Mutating a minibinder against the Zooshikella ganghwensis entry exclusion protein

The target was the entry exclusion protein of Zooshikella ganghwensis, or possibly one domain of it: MSTVVLSGCGNEIPDKNDVKPISWYVEHPEIRKEMIKKCRDNPGEKNPNCTNAIFADYEDYKGPDTEK

The starting design was a 93-residue minibinder: NLSPSELRKQIKRAERLIKELEKQKRKVKKSGKDPELARKIDKAIRLLRRAYGMPGLEPALYYLEKAIESRGNPSWMAIYLDVAAVAIEKVLN

Structure prediction before any mutation:
Amino acid sequence: MSTVVLSGCGNEIPDKNDVKPISWYVEHPEIRKEMIKKCRDNPGEKNPNCTNAIFADYEDYKGPDTEK
Amino acid sequence: NLSPSELRKQIKRAERLIKELEKQKRKVKKSGKDPELARKIDKAIRLLRRAYGMPGLEPALYYLEKAIESRGNPSWMAIYLDVAAVAIEKVLN
């Protein structure tokens, strides 16, 4: 049961009912990348986190060496 | 700053995007269901035409390509168009 504490610590990928602001995604780049992948893989899902994560990704855009 | 060969590739990439965006604008306008999306597409075209060949345009081109890839989903297309417009405005300003 101790693993429940780790999974509940708030480092999980936000779902559509837990909308994080753009600034949060700027500060959490690994979670941001995972959220954007989830958004790409589920294009019918309406999740405001997708908008915020993509704007944060642009804020941190590092040039042509970024993955597609 | 871009080399001449990189600049040519960027211009070709931008021209391709403008052609596809104009096609999508016509489809969206013809449907009449989403005038806001049509407006976002038109803005992206106008901004890209102004920024042709300028340094720093790579993020805008990337997000415009994502918008085209998402043309079957108006909500996703709109997100990518918004991000691309911000990126181009930053280059122009």

Every structure and outcome here came from a model's prediction, with nothing measured in a lab.

The first candidate carried Y62->D/E65->D, both in binder helix 3, and its modelled interface was plausibly more stable than the starting one. Y62 had rested against target Y61. The smaller aspartate kept that contact, added a hydrogen bond to it and reached target P64, while position 65 had no lasting contact before or after. Binder E58 stopped packing on target Y61 and binder Y63 lost its hydrogen bond to target D57, so the source of the gain was unclear. Both mutations were kept, making this the parent, the design to build on and beat.

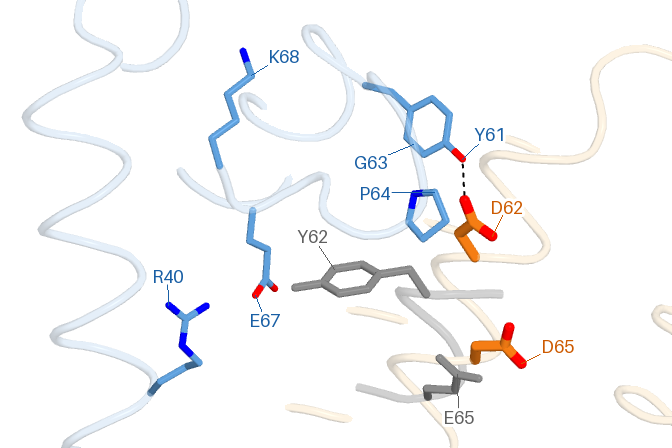
Y62->D/E65->D near target R40, Y61 and P64, with old side chains in gray, new ones in orange and target residues in blue. Only one of the repeated predictions is pictured each time, with dashes for its possible hydrogen bonds; the text follows the consensus of the predictions, so the two can differ.

Next came S75->N/W76->L in helix 4, and this binder was predicted to bind far more strongly than the parent. The tryptophan had covered target C39, R40, P43 and I54 and hydrogen-bonded to the C39 backbone, whereas leucine leaned only on R40. Position 75 stayed at the fringe, near target P43. Elsewhere, binder Y63 gained hydrogen bonds to target D57, and binder N73 settled against P43. Removing the bulky ring may have let the binder seat better, though neither mutation was tested alone. Both went into the new parent.

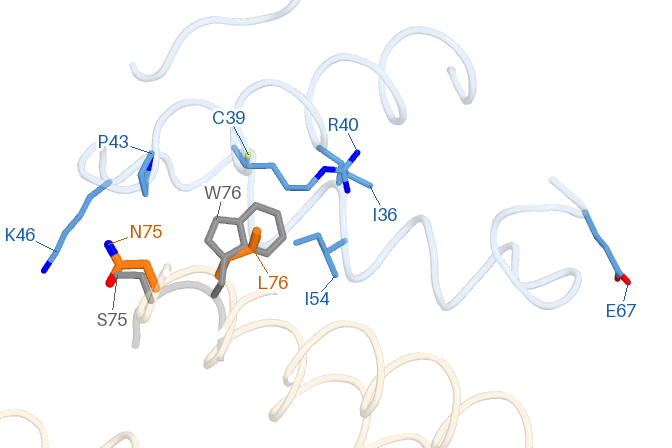
S75->N/W76->L with target C39, R40, P43, K46 and I54.

Per the model, Y63->F/I79->L probably lowered affinity. In helix 3, Y63 had hydrogen-bonded to the target's D57 side chain and to the backbone of D57 and Y58. Phenylalanine, which lacks the hydroxyl, still packed there but made none of those bonds. In helix 4, leucine met the same target residues as I79, namely C50, T51 and I54. Either the lost bonds or the altered shape could have been responsible.

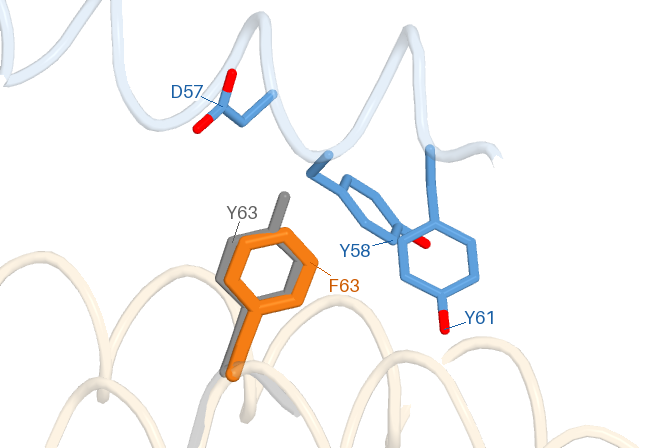
Y63->F beside target D57, Y58 and Y61.

The predicted affinity of the N75->L/I79->L candidate probably fell below the parent's. Position 75 still only grazed the target loop around P43, and position 79 kept its partners, so the contacts offered little explanation. Since I79->L had now featured in two setbacks, the branching of isoleucine close to the backbone may have suited this patch better.

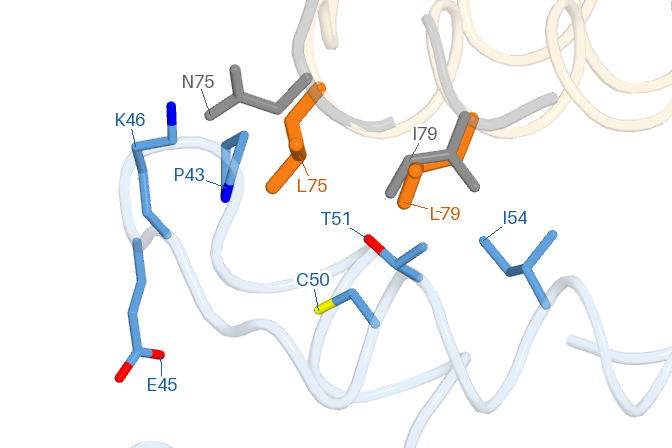
N75->L/I79->L with target P43, E45, C50, T51 and I54.

After E58->K/V83->I, the modelled interface was plausibly less stable. The charge reversal in helix 3 sat at the rim, just brushing target Y61. In helix 4, V83 had lain against target F55 and Y58, and the larger isoleucine also reached I54. Binder Y63, however, lost its bond to the target D57 backbone, hinting that the extra bulk may have nudged the helices out of place.

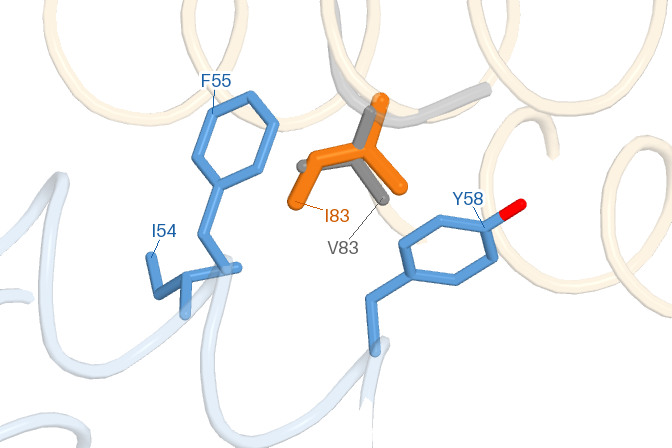
V83->I against target I54, F55 and Y58.

With Y63->E/L76->V, the binder was predicted to bind far more weakly than the parent. Glutamate kept only the packing on target Y58, giving up the tyrosine's hydrogen bonds and its contact with target Y61. That target ring also lost its packing with binder P59 and its bond to binder D62. Valine at 76 touched target C39 as well as R40. An acid near target D57 was a likely liability, although the valine may have contributed.

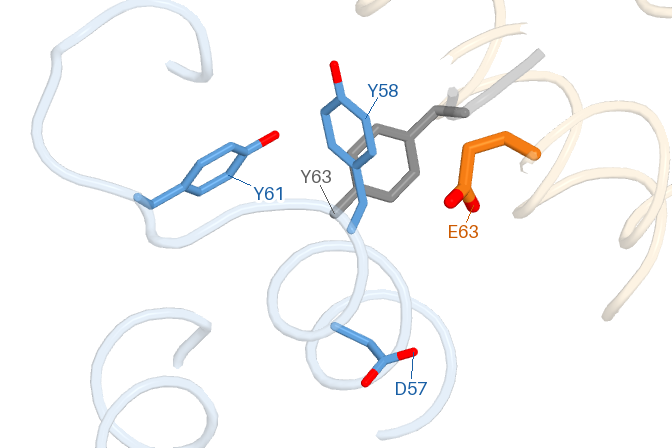
Y63->E beside target D57, Y58 and Y61.

According to the model, Y80->G/A87->L probably cut affinity sharply. In the parent, these helix 4 residues had rested on target I54 and Y58, respectively. The candidate could not be placed reliably on the target, leaving no new contacts to read. Glycine removes a side chain and tends to weaken a helix, while leucine may have crowded a space that fitted alanine.

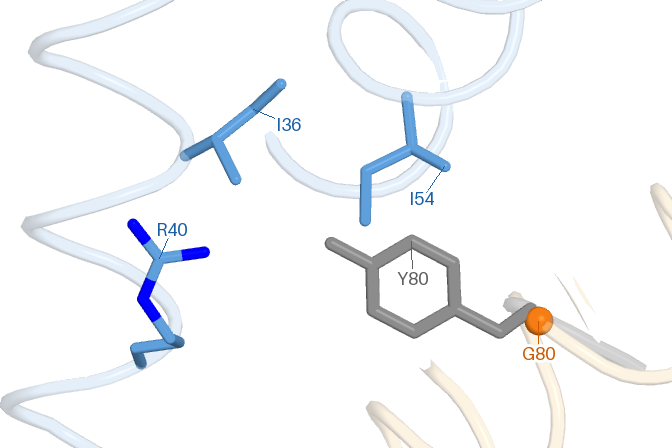
Y80->G laid onto the parent's pose, with target I36, R40 and I54.

For P59->I/Y63->E, both in helix 3, computed affinity probably dropped below the parent's. Proline had touched target Y61, whereas isoleucine met target Y58 and K62. Glutamate again held on to target Y58 alone, without hydrogen bonds. The loss was smaller than with Y63->E/L76->V, suggesting that the accompanying mutation mattered too.

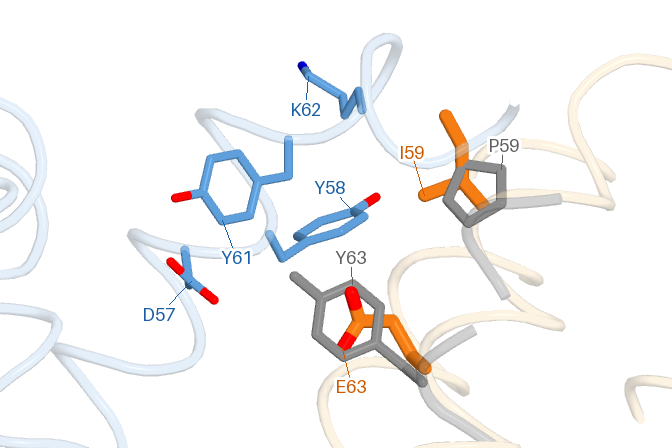
P59->I/Y63->E with target D57, Y58, Y61 and K62.

The modelled interface after Y63->F/K90->R was plausibly as stable as before, and the parent was retained. Phenylalanine packed on target D57 and Y58 without the tyrosine's hydrogen bonds. In helix 4, K90 had only skimmed target Y58, but arginine packed against it and hydrogen-bonded to it, while binder V86 picked up target F55. These gains may have offset a loss, or the ring at 63 may simply have mattered more than its hydroxyl.

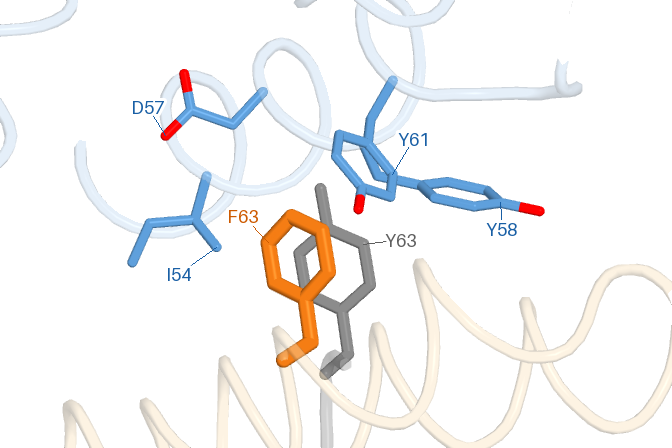
Y63->F among target I54, D57, Y58 and Y61.

The next candidate, G53->S/P59->A, was predicted to bind more strongly than the parent. Position 53, in a binder loop, made no consistent target contact in either form. Alanine at 59 kept the proline's contact with target Y61 and added Y58. A small, helix-friendly side chain may have fitted these rings better, though an indirect effect of the serine could not be excluded. This candidate became the parent.

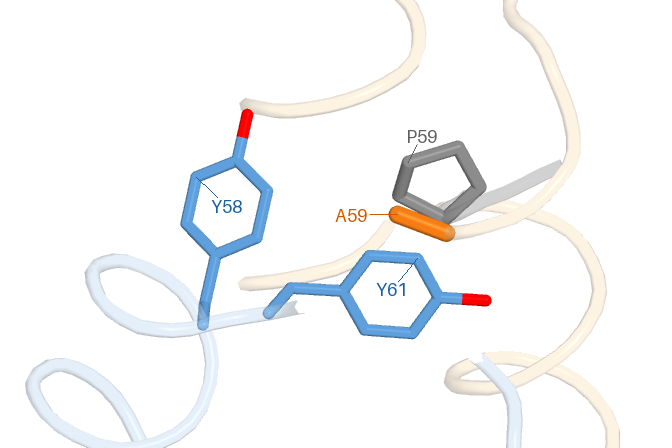
P59->A next to target Y58 and Y61.

Per the model, A59->M/V83->K probably lowered affinity a great deal. A59 had sat against target Y58 and Y61, and V83 in this parent against target I54, F55 and Y58. No trustworthy bound structure emerged. Lysine would have brought a charge into a hydrophobic patch, and methionine may have been too long for the alanine's spot.

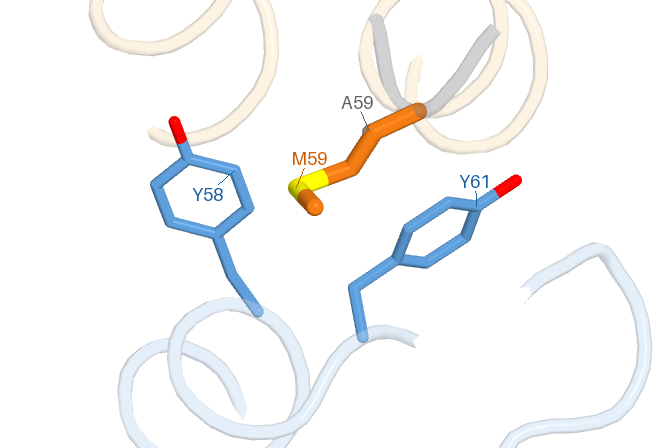
A59->M laid onto the parent's pose, with target Y58 and Y61.

The V83->S/K90->R candidate's predicted affinity probably sank far below the parent's. Its position on the target was uncertain, so new contacts could not be assigned. K90 had been peripheral, and arginine there had been tolerated in an earlier pair. Suspicion therefore fell on serine, likely too small and polar to replace valine against target I54, F55 and Y58.

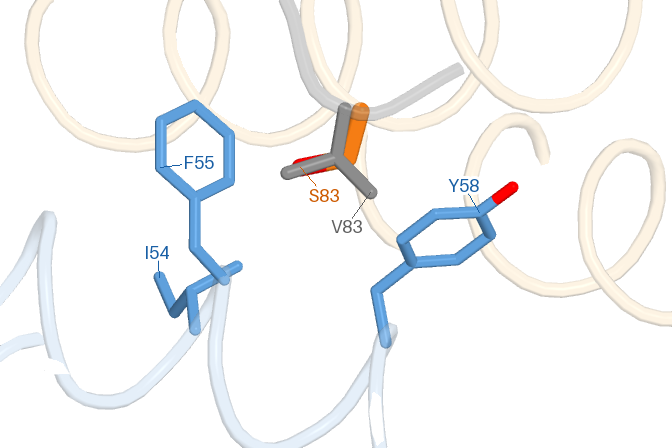
V83->S with target I54, F55 and Y58.

Following D62->Y/K90->R, the computed interface was plausibly about as stable as the parent's, and neither mutation was kept. The restored tyrosine packed on target Y61 without the aspartate's hydrogen bond, and binder Y63 gained packing on target D57. This time arginine, like lysine, only grazed target Y58. The bond from position 62 thus looked dispensable, a reason not to credit it alone for the first candidate's gain.

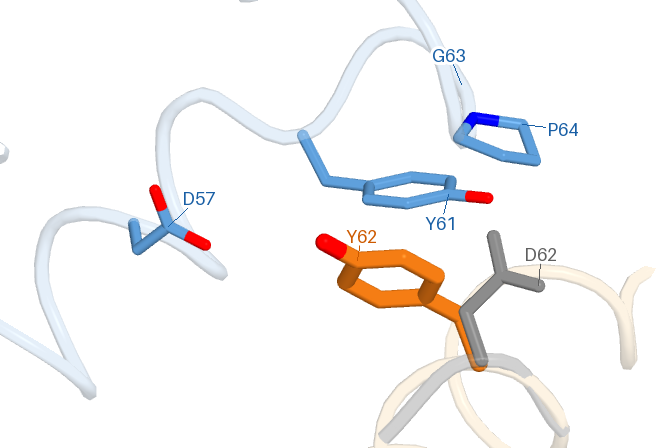
D62->Y near target D57, Y61, G63 and P64.

A binder with L76->V/I79->M was predicted to bind far more weakly than the parent. Valine added target C39 to the R40 contact, methionine kept target C50, T51 and I54, and binder Y63 gained packing on target D57. These contacts did not explain the drop. Valine is less at home in a helix than leucine, and methionine is more flexible than isoleucine, so either could have loosened the fit of helix 4.

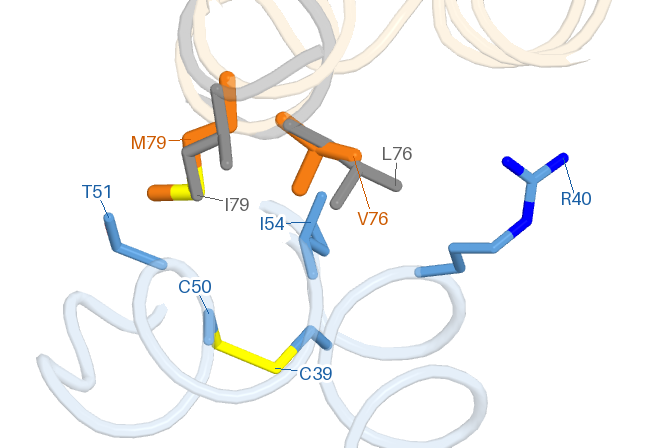
L76->V/I79->M with target C39, R40, C50, T51 and I54.

In the model, N73->Q/V83->E probably reduced affinity severely. Binder loop residue N73 had rested on target P43, and V83 on the hydrophobic patch around target F55, but the candidate had no dependable placement. As with lysine and serine, a polar side chain at 83 seemed the likelier cause, though the longer glutamine was not tested separately.

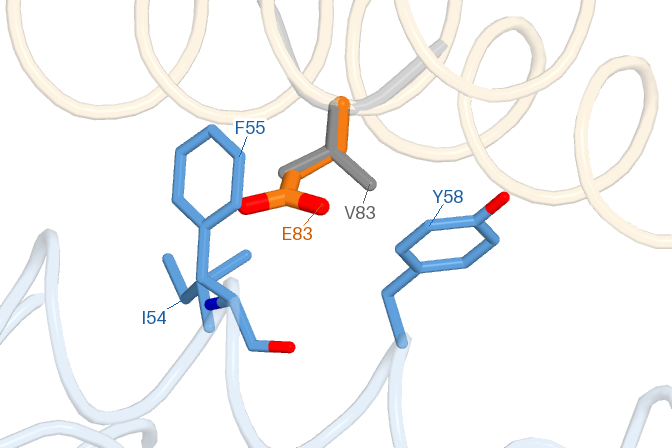
V83->E laid onto the parent's pose, with target I54, F55 and Y58.

The expected affinity of Y63->D/K90->L probably fell far below the parent's. The model could not settle on a binding arrangement. K90 had hardly engaged target Y58, whereas Y63 had bonded to target D57 and packed on Y58 and Y61. Aspartate could not supply the ring's surface and may have been repelled by D57, in line with the glutamate candidates.

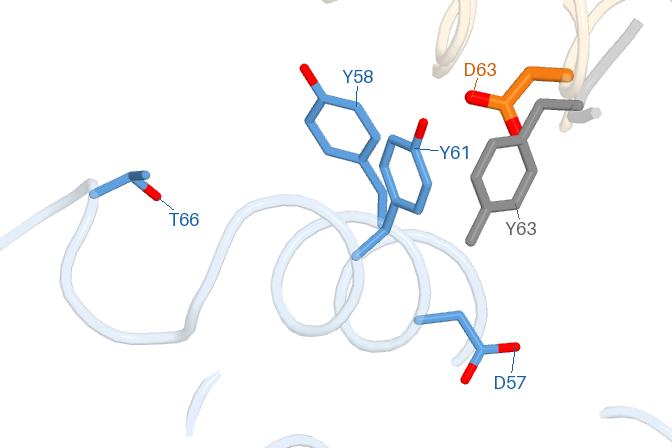
Y63->D with target D57, Y58, Y61 and T66.

The best design overall carried G53->S/P59->A/Y62->D/E65->D/S75->N/W76->L. It had a confidently modelled interface and was predicted to bind far better than the start.

Its sequence was: NLSPSELRKQIKRAERLIKELEKQKRKVKKSGKDPELARKIDKAIRLLRRAYSMPGLEAALDYLDKAIESRGNPNLMAIYLDVAAVAIEKVLN

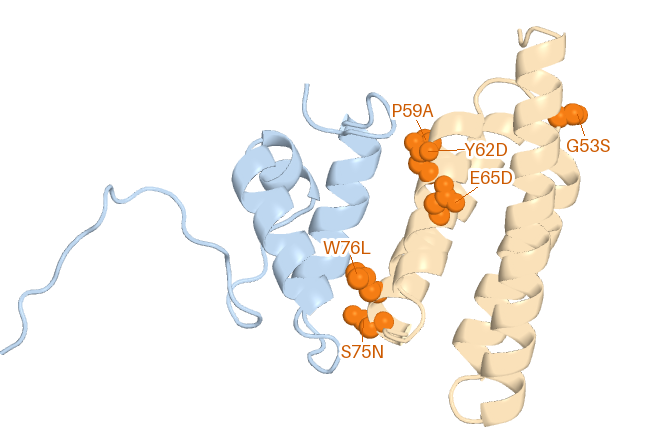
The final complex, with the target in pale blue, the binder in pale orange and side chains that differ from the start as orange spheres.

The predictions favored a binder whose helices 3 and 4 covered the target's I54, F55, Y58 and Y61. On binder helix 3, that meant an aromatic ring at 63, with tyrosine also able to bond to target D57, and a small alanine at 59, while 62 appeared to accept aspartate or tyrosine. On helix 4, they favored leucine at 76 against target R40, isoleucine at 79 against target C50, T51 and I54, and valine at 83 on the hydrophobic patch, supported by binder Y80, D82 and A87.

Because mutations came in pairs, the lessons for single positions remained inferences. The predictions argued most consistently against acids at binder position 63 and polar or charged residues at 83. They also disfavored candidates with tryptophan or valine at 76, leucine or methionine at 79, isoleucine at 83, larger side chains at 59, or Y80->G/A87->L. On this target, a side chain of suitable size and shape seemed to count for more than one that touched additional residues.